# Mutations at the interface of an antibody Fv with a DUF3343 domain-containing protein

Target, a DUF3343 domain-containing protein from Bacillota bacterium: MPKEHCLLTFASTHAALRSEKLLRQRGVPFLLIPTPREISAGCGLTLRVLCDQVQEVQEILAAAGVSPEGVFTAPEGGAGSLLDKFPLDRDPGR

Starting Fv, with heavy (HC) and light (LC) chains each numbered sequentially: VH: QVQLQESGPGLVAPSQSLSITCTVSGFSLDDYGVNWVRQPPGKGLEWLGMIFGDGDTSYNSALKSRLSISKDNSKSQVFLKMNSLHTDDTARYYCARLQQSILAYWGQGTTVTVSS VL: DIVLTQSPASLSASVGETVTITCRASGNIGIMLAWYQQKQGKSPQLLVYYALNLADGVPSRFSGSGSGTQYSLKINSLQPDDFGSYYCQHGRSPPTFGGGTKLEIK

Predicted complex (target, then binder):
Amino acid sequence: MPKEHCLLTFASTHAALRSEKLLRQRGVPFLLIPTPREISAGCGLTLRVLCDQVQEVQEILAAAGVSPEGVFTAPEGGAGSLLDKFPLDRDPGR
Amino acid sequence: QVQLQESGPGLVAPSQSLSITCTVSGFSLDDYGVNWVRQPPGKGLEWLGMIFGDGDTSYNSALKSRLSISKDNSKSQVFLKMNSLHTDDTARYYCARLQQSILAYWGQGTTVTVSS
Amino acid sequence: DIVLTQSPASLSASVGETVTITCRASGNIGIMLAWYQQKQGKSPQLLVYYALNLADGVPSRFSGSGSGTQYSLKINSLQPDDFGSYYCQHGRSPPTFGGGTKLEIK
């Protein structure tokens, strides 16, 4: 199933928040989530993206001088509550 | 509330240029991209192009030589310009907000007729 | 550019029937497929996103399926309000539409 999600971690909150805006500007599917406790990261914010878009995401971020600290595959299902909020009816730009 | 509204010339002669304005409210054009889509009478939807929140653009390859999309963030307006009009360009023109690779918010559309 | 081929181009059905509309992609688009409904004289409205997910407010008699290059929209127990046109669109670049399916009352 093409529902696999990947997690990008960041060394700082600034980098994570900047990355969120960059993906929103480009219309890329993402969620900004608390970093899972199982993952060691420089800050408590993590981007959740579609794994088949990780290369595109990394290119967008790199063009703006941002590099994620790590990239991980997230299991499907555990994100049910967050994925149900991945939906279009939320408008973070407000 | 998120809203988009198209405003265009209605009637335009062949060989002239078309200019349509999409005025948005409820969101910043710095945060979201906007797509242009048209629909000739009785026909399907055709994607024309988009402008991203960062100002980059992408165009339908068959129409690229005639299209230009720009915006003014301070006025909350996106502009579509199409040169060298043909009667085949007669259509209803829509703008729609891009979010998460999807177009959930559309304007009502504006009809443009290209006729002598 | 990825081409989406919808079939059928038109379809007649009665209230209460179940219909299925298909969309085939010329290249792999994963889950990056959306379905829109357009009623006569109105703007398109999102029905399904990421191939499988119903947009808010869409009745559960609608369902999307598929992945990779083949996708379907199924409408169970057709209601009078369901007649109109249906379009698929992919979320790759450039994000083109399928040719559409006109669903008419029989």

All structures were generated by a model, and their effects on binding were calculated rather than measured.

## The CDR loops around target Gln25–Pro29

Round 1 introduced HC p.Asp56Pro + HC p.Ser101Ala, which was predicted to strengthen binding. In CDR-H2, Pro56 gave up the aspartate's salt bridge to target Arg26, but HC Asp54 kept its own and gained close contact with target Gln25 and Arg26. In CDR-H3, Ala101 lost serine's side-chain hydrogen bond to target Gly27 while retaining the backbone bond and the contact with Pro29. Both lost bonds therefore appeared dispensable, although neither mutation could be credited alone. This variant became the parent sequence.

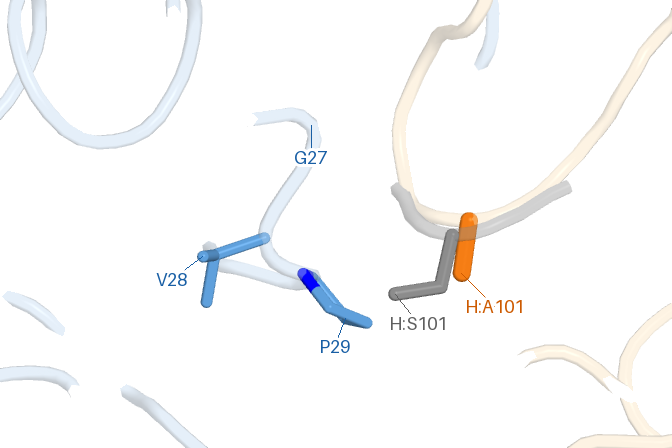
HC p.Ser101Ala beside target Gly27, Val28 and Pro29, with the old side chain gray, the new one orange and target residues blue. In every panel, a dashed line is a polar contact in that particular model; some don't hold up in repeat predictions, and the text doesn't count them.

In round 2, the calculation strongly disfavored HC p.Asp54Leu + LC p.Ile31Asp + LC p.Arg92Thr. The neutral replacements removed the salt bridges from HC Asp54 to target Arg26 and from LC Arg92 to target Asp52. The Fv adopted a different pose, with LC Asp31 hydrogen-bonded to target His5 and LC Thr92 to the backbone of target Leu32. The charge pairs may have helped set the original orientation. The parent sequence was kept.

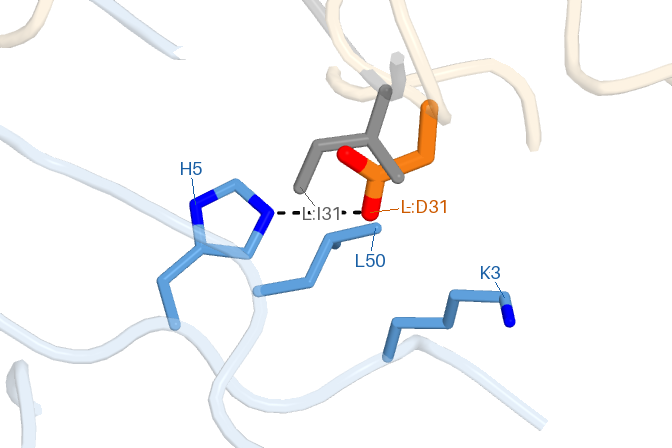
LC p.Ile31Asp with target Lys3, His5 and Leu50, the old binder laid onto the new pose.

Round 3, LC p.Tyr50Val + LC p.Asn53Tyr in CDR-L2, was predicted to weaken binding and was dropped. Val50 still touched target Phe86, while Tyr53 exchanged a contact with target Lys85 for contacts and hydrogen bonds with Leu83 and Asp84. These additions evidently did not compensate, perhaps because valine offered Phe86 less surface than an aromatic ring.

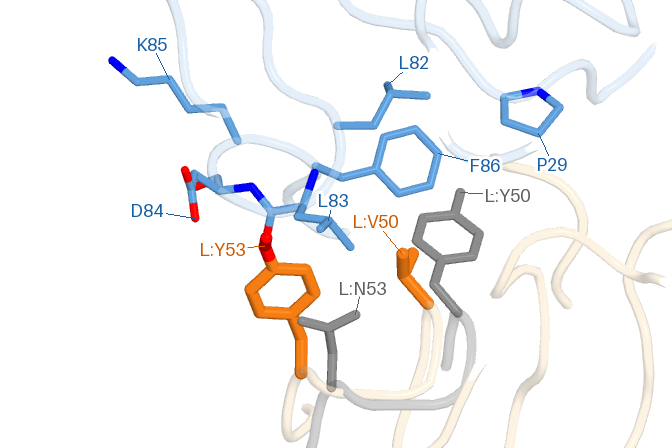
LC p.Tyr50Val + LC p.Asn53Tyr beside target Pro29 and Leu82–Phe86.

HC p.Gly53Tyr + LC p.Asn53Asp, in round 4, was heavily disfavored by the calculation. No reliable complex emerged. In the parent sequence, HC Gly53 made a backbone hydrogen bond with target Gln25, and LC Asn53 lay against target Lys85. A tyrosine may have been too bulky for so close a backbone approach, although the LC mutation could also have contributed.

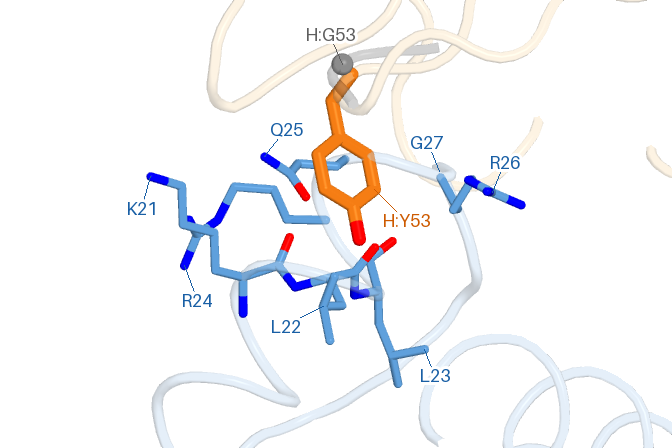
HC p.Gly53Tyr near target Lys21–Gly27, the variant laid onto the earlier pose.

Round 5 combined HC p.Asp30Leu + HC p.Asp54Tyr + LC p.Arg92Trp and was predicted to weaken binding greatly. The original residues had formed salt bridges with target Lys21, Arg26 and Asp52, respectively. Their uncharged, largely hydrophobic replacements could not do so, which plausibly explained why the model could not place the Fv with confidence. The round 1 variant remained the parent sequence.

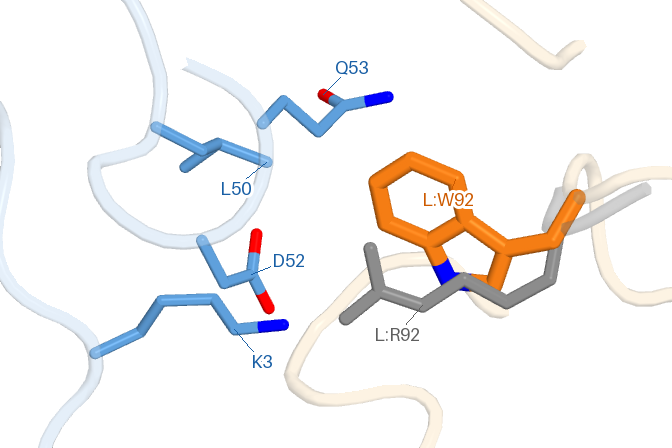
LC p.Arg92Trp near target Leu50, Asp52 and Gln53, the variant laid onto the earlier pose.

## CDR-H3 and the flanking loops

For round 6, HC p.Ala101Arg + HC p.Ile102Ala + LC p.Arg92Lys, the calculation gave much weaker binding. HC Arg101 preserved the contacts with target Gly27 and Pro29 and added a salt bridge to Glu56. However, HC Ala102 no longer reached target Leu88, and LC Lys92, despite its charge, did not maintain the bridge to target Asp52. These losses may have outweighed the new bridge, and the set was discarded.

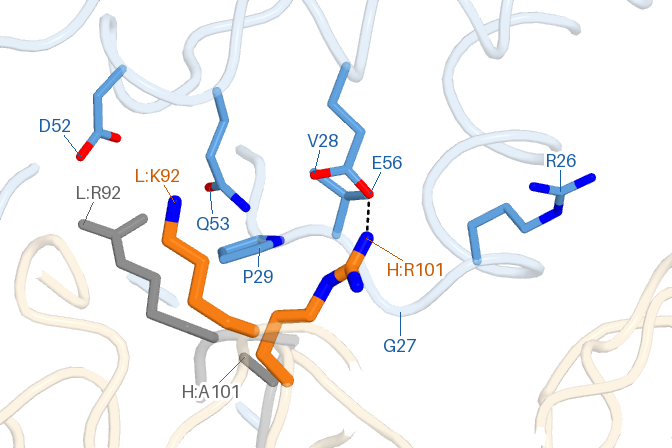
HC p.Ala101Arg + LC p.Arg92Lys with target Gly27, Pro29, Asp52 and Glu56.

Round 7, HC p.Gln100Met + LC p.Asn53Leu, left predicted binding essentially unchanged and was not carried forward. HC Met100 rested against target Pro29 and Phe30 as glutamine had, without the hydrogen bond to the Phe30 backbone. LC Leu53 touched target Leu83 instead of Lys85. Added hydrophobic contact may have roughly balanced the lost polar bond.

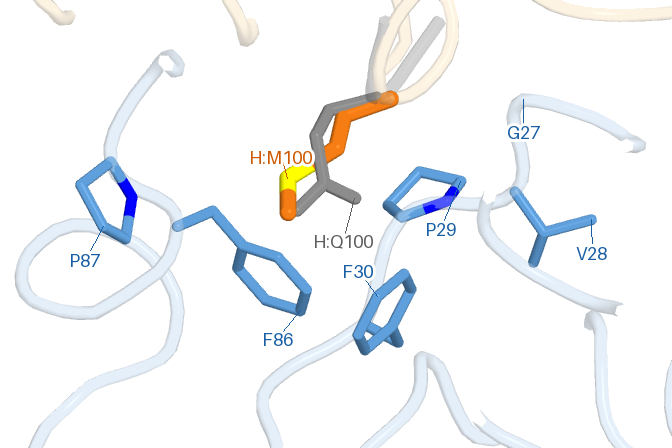
HC p.Gln100Met beside target Pro29, Phe30, Phe86 and Pro87.

In round 8, HC p.Asp30Glu + HC p.Arg97Lys + LC p.Ile29Pro was neither favored nor disfavored by the calculation. In CDR-H1, the longer Glu30 lost the salt bridge to target Lys21 but kept its backbone hydrogen bond to Gln25, suggesting that this bridge was not essential. HC Lys97 only grazed target Asp89, and neither residue at LC position 29 engaged the target steadily. The parent sequence stayed in place.

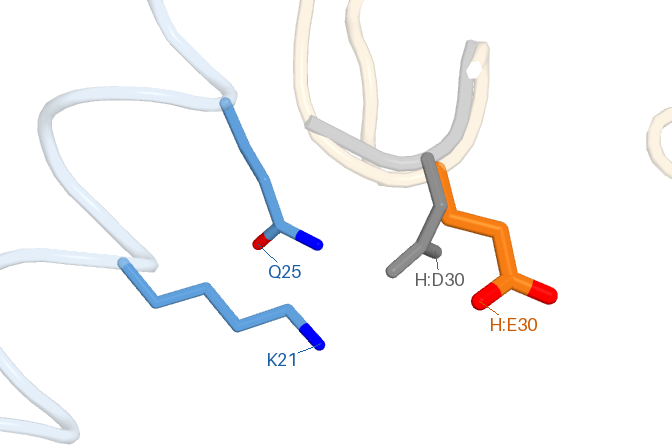
HC p.Asp30Glu with target Lys21 and Gln25.

Round 9 brought HC p.Leu98Tyr + HC p.Ala101Arg + LC p.Asn53Gly, which the calculation favored. The larger HC Tyr98 extended leucine's contact with target Gly27 to Arg26. HC Arg101 added contact with target Val28 and again paired with Glu56, this time with HC Ile102 and LC Arg92 intact. LC Gly53 left target Lys85 and only brushed Leu83.

The pose shifted: HC Gln100 traded target Phe30 for a backbone bond with Gly27, and HC Tyr32 gained a hydrogen bond to target Asp89. The improvement could not be assigned to any one mutation, and all three entered the new parent sequence.

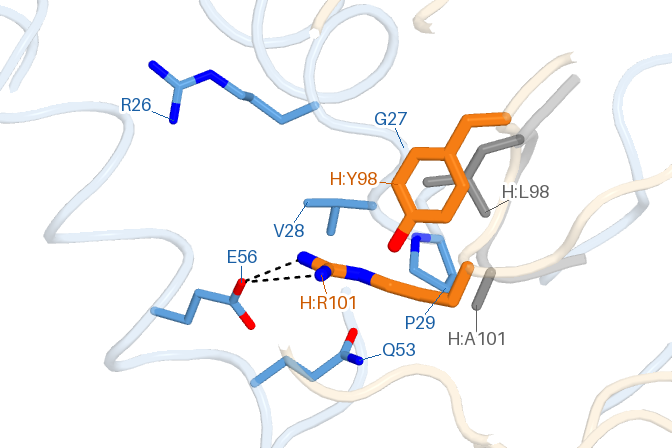
HC p.Leu98Tyr + HC p.Ala101Arg with target Arg26–Pro29 and Glu56.

HC p.Gly33Asn + HC p.Gln100Phe + LC p.Leu52Phe, in round 10, was predicted to weaken binding sharply and was set aside. The placement of the Fv became uncertain. HC Gln100 had hydrogen-bonded to the side chain and backbone of target Asp89, which a phenyl ring could not reproduce. Larger residues at HC Gly33, near target Gln25, and LC Leu52, against target Leu83, may also have caused crowding.

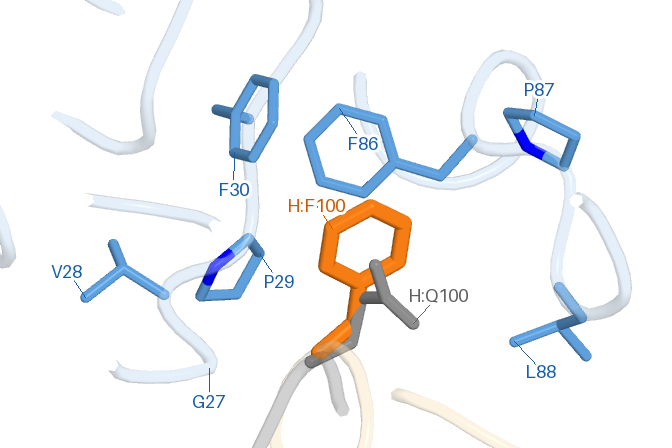
HC p.Gln100Phe with target Gly27–Phe30 and Phe86–Leu88.

## Contacts with target Arg26 and Leu83–Asp91

The calculation strongly disfavored round 11, HC p.Asp54Glu + HC p.Ile102Val + HC p.Tyr105Phe. Although each change was conservative, no dependable binding geometry was found. Glu54 lengthened the acid facing target Arg26, Val102 shortened the side chain against target Leu88, and Phe105 lacked the hydroxyl for a hydrogen bond to the target Asp91 backbone. Several small mismatches may have accumulated.

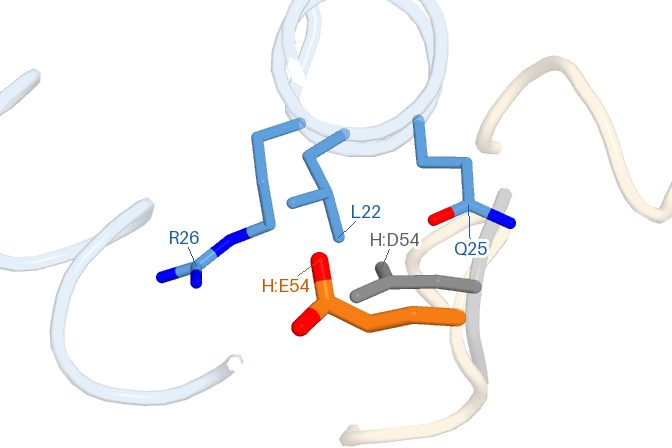
HC p.Asp54Glu near target Leu22, Gln25 and Arg26.

In round 12, HC p.Tyr32Asp + HC p.Asp54Thr was predicted to weaken binding severely. Again the complex could not be modelled reliably. Tyr32 had spanned target Arg24 and Asp89, so aspartate removed a ring and probably set like charges close together at Asp89. Thr54 lacked the charge to pair with target Arg26. The round 9 variant remained the parent sequence.

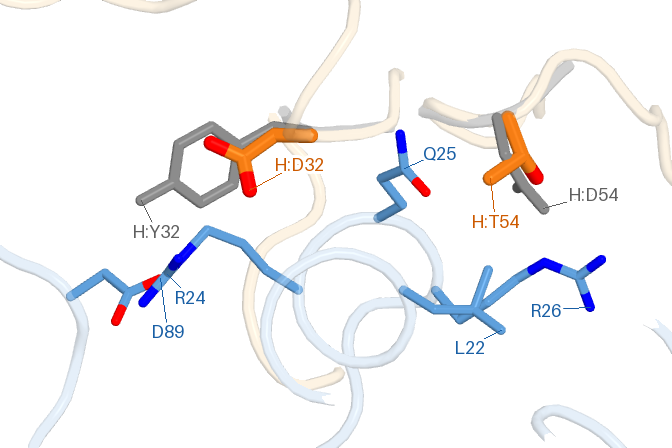
HC p.Tyr32Asp + HC p.Asp54Thr near target Arg24, Arg26 and Asp89, the variant laid onto the earlier pose.

Round 13 tested HC p.Arg101Pro + LC p.Tyr49Trp, which was markedly disfavored by the calculation and not retained. Proline has neither a charge nor a backbone NH, and HC position 101 lost its salt bridge to target Glu56 and its hold on Gly27–Pro29. In the LC framework, Trp49 lost tyrosine's contacts with target Leu83 and Leu88 and merely skimmed Phe86. The pose shifted, consistent with both patches being disturbed.

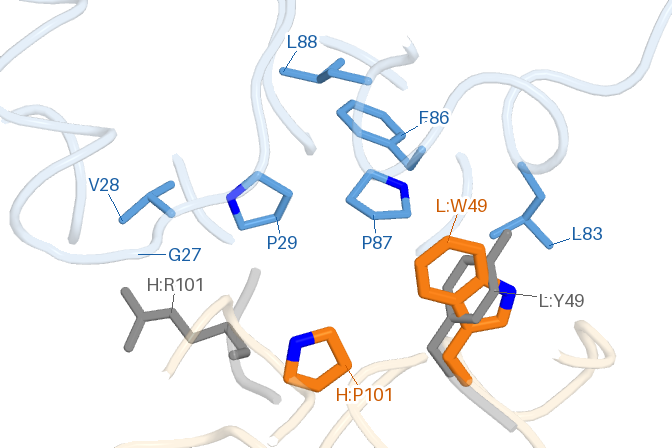
HC p.Arg101Pro + LC p.Tyr49Trp with target Gly27–Pro29, Leu83, Phe86 and Leu88.

With HC p.Phe52Trp + HC p.Asp54Glu + LC p.Met32Leu, round 14 was predicted to weaken binding substantially. HC Trp52 still met target Arg26, and HC Glu54 kept the salt bridge, but lost aspartate's snug contact with target Gln25 and Arg26. HC Tyr98 also lost target Arg26, while LC Leu32 kept target Leu50 but lost Pro29. Charge pairing alone thus seemed insufficient without a close fit, and the parent sequence was unchanged.

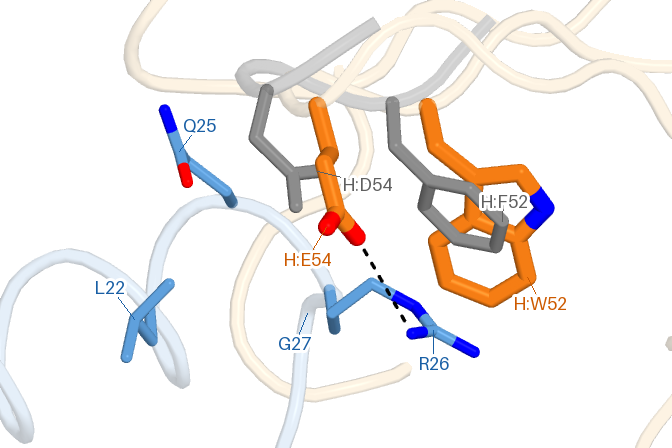
HC p.Phe52Trp + HC p.Asp54Glu beside target Gln25, Arg26 and Gly27.

## Target Pro29 and its surroundings

Round 15, HC p.Gln100Leu + LC p.Tyr50Phe + LC p.Arg92Thr, was disfavored by the calculation and dropped. HC Leu100 and LC Phe50 preserved most nonpolar contacts but lost the hydrogen bonds to target Asp89 and the Phe86 backbone, respectively. HC Tyr32 and Gln99 also disengaged from target Asp89, and LC Thr92 lost the bridge to target Asp52. The polar groups therefore appeared to contribute something that hydrophobic contact did not replace.

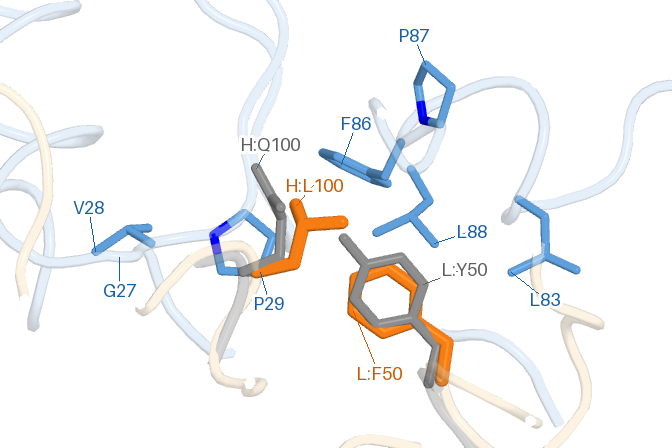
HC p.Gln100Leu + LC p.Tyr50Phe with target Pro29, Leu83, Phe86 and Leu88.

Far weaker binding was predicted for round 16, HC p.Pro56Asp + HC p.Arg101Asp, and neither mutation was kept. The model settled on no trustworthy arrangement. Asp56 restored the starting residue near target Arg26, where proline made little contact. Asp101 reversed the charge facing target Glu56, so repulsion there was the likelier cause.

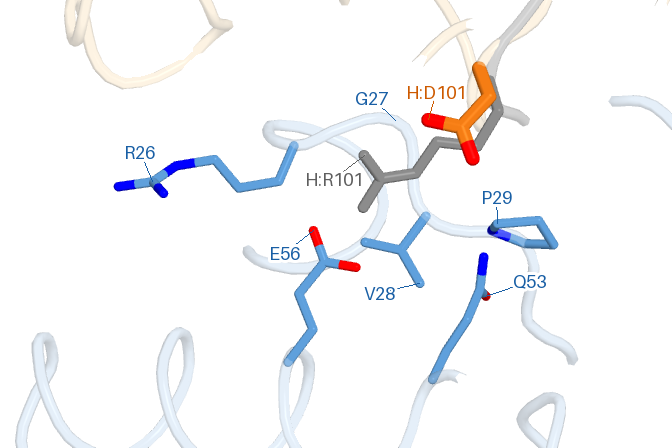
HC p.Arg101Asp near target Gly27, Pro29 and Glu56, the variant laid onto the earlier pose.

In round 17, LC p.Met32Asn + LC p.Tyr50Asp was predicted to weaken binding. Met32 had covered target Pro29 and Leu50, and Tyr50 had covered target Pro29, Leu83 and Phe86. Asn32 made only a glancing contact with target Gln53, and Asp50 made no lasting contact. Short polar side chains seemed poorly suited to this hydrophobic surface, and the parent sequence was retained.

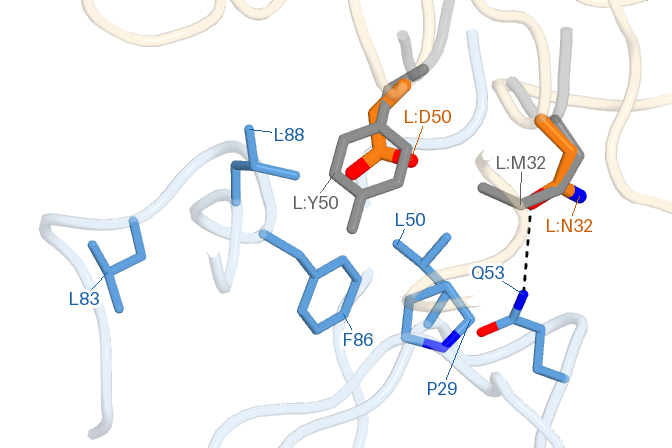
LC p.Met32Asn + LC p.Tyr50Asp with target Pro29, Leu50, Gln53, Leu83 and Phe86.

Round 18, HC p.Gly33Thr + HC p.Asp54Gln + HC p.Arg101Lys, was strongly disfavored by the calculation. No convincing complex was obtained. Thr33 added bulk near target Gln25, Gln54 removed the charge paired with target Arg26, and Lys101 kept a positive charge for target Glu56 but lacked arginine's broad guanidinium group. Their separate effects could not be resolved.

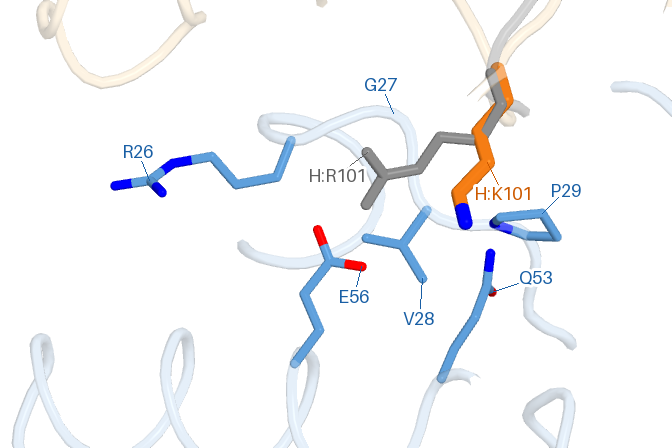
HC p.Arg101Lys near target Gly27, Pro29 and Glu56, the variant laid onto the earlier pose.

## The whole interface

The round 9 variant was the best overall. It differed from the start by HC p.Asp56Pro + HC p.Leu98Tyr + HC p.Ser101Arg + LC p.Asn53Gly, had a confidently modelled interface, and was predicted to bind much more strongly.

Its sequence was: VH: QVQLQESGPGLVAPSQSLSITCTVSGFSLDDYGVNWVRQPPGKGLEWLGMIFGDGPTSYNSALKSRLSISKDNSKSQVFLKMNSLHTDDTARYYCARYQQRILAYWGQGTTVTVSS VL: DIVLTQSPASLSASVGETVTITCRASGNIGIMLAWYQQKQGKSPQLLVYYALGLADGVPSRFSGSGSGTQYSLKINSLQPDDFGSYYCQHGRSPPTFGGGTKLEIK

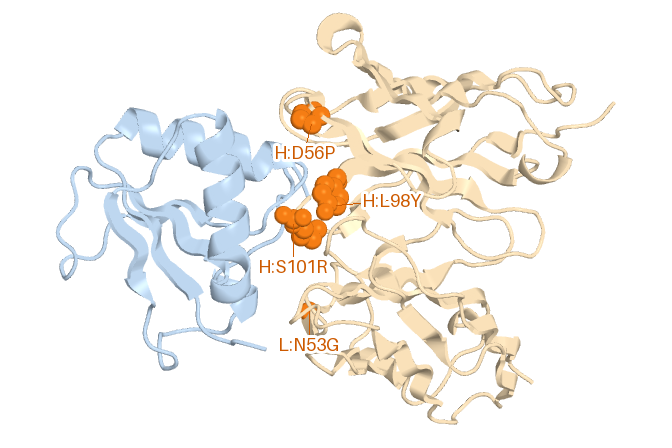
The final complex, with the target pale blue, the binder pale orange and side chains that differ from the start as orange spheres.

Because mutations always came in groups, the preferences at individual positions remained inferences. Around target Gln25 and Arg26, the predictions favored a short acid at HC 54, aromatic rings at HC 52 and 98, and glycines at HC 33 and 53. Every set that replaced HC Asp54 was strongly disfavored, even with glutamate. Positive residues suited the target's acids, with HC Arg101 facing Glu56 and LC Arg92 facing Asp52.

On the hydrophobic surface formed by target Pro29, Leu50, Leu83, Phe86 and Leu88, the predictions favored sizeable nonpolar or aromatic side chains: LC Met32, Tyr49 and Tyr50, and HC Ile102. In the final pose, they also favored hydrogen-bonding side chains at HC Tyr32, Gln100 and Tyr105, facing target Asp89 and Asp91. HC positions 30 and 56 and LC position 53 appeared more tolerant.

The predictions argued against added bulk beside target Gln25, acids facing target Glu56 or Asp89, proline at the HC 101 backbone contact with target Gly27, and short polar residues on the hydrophobic surface.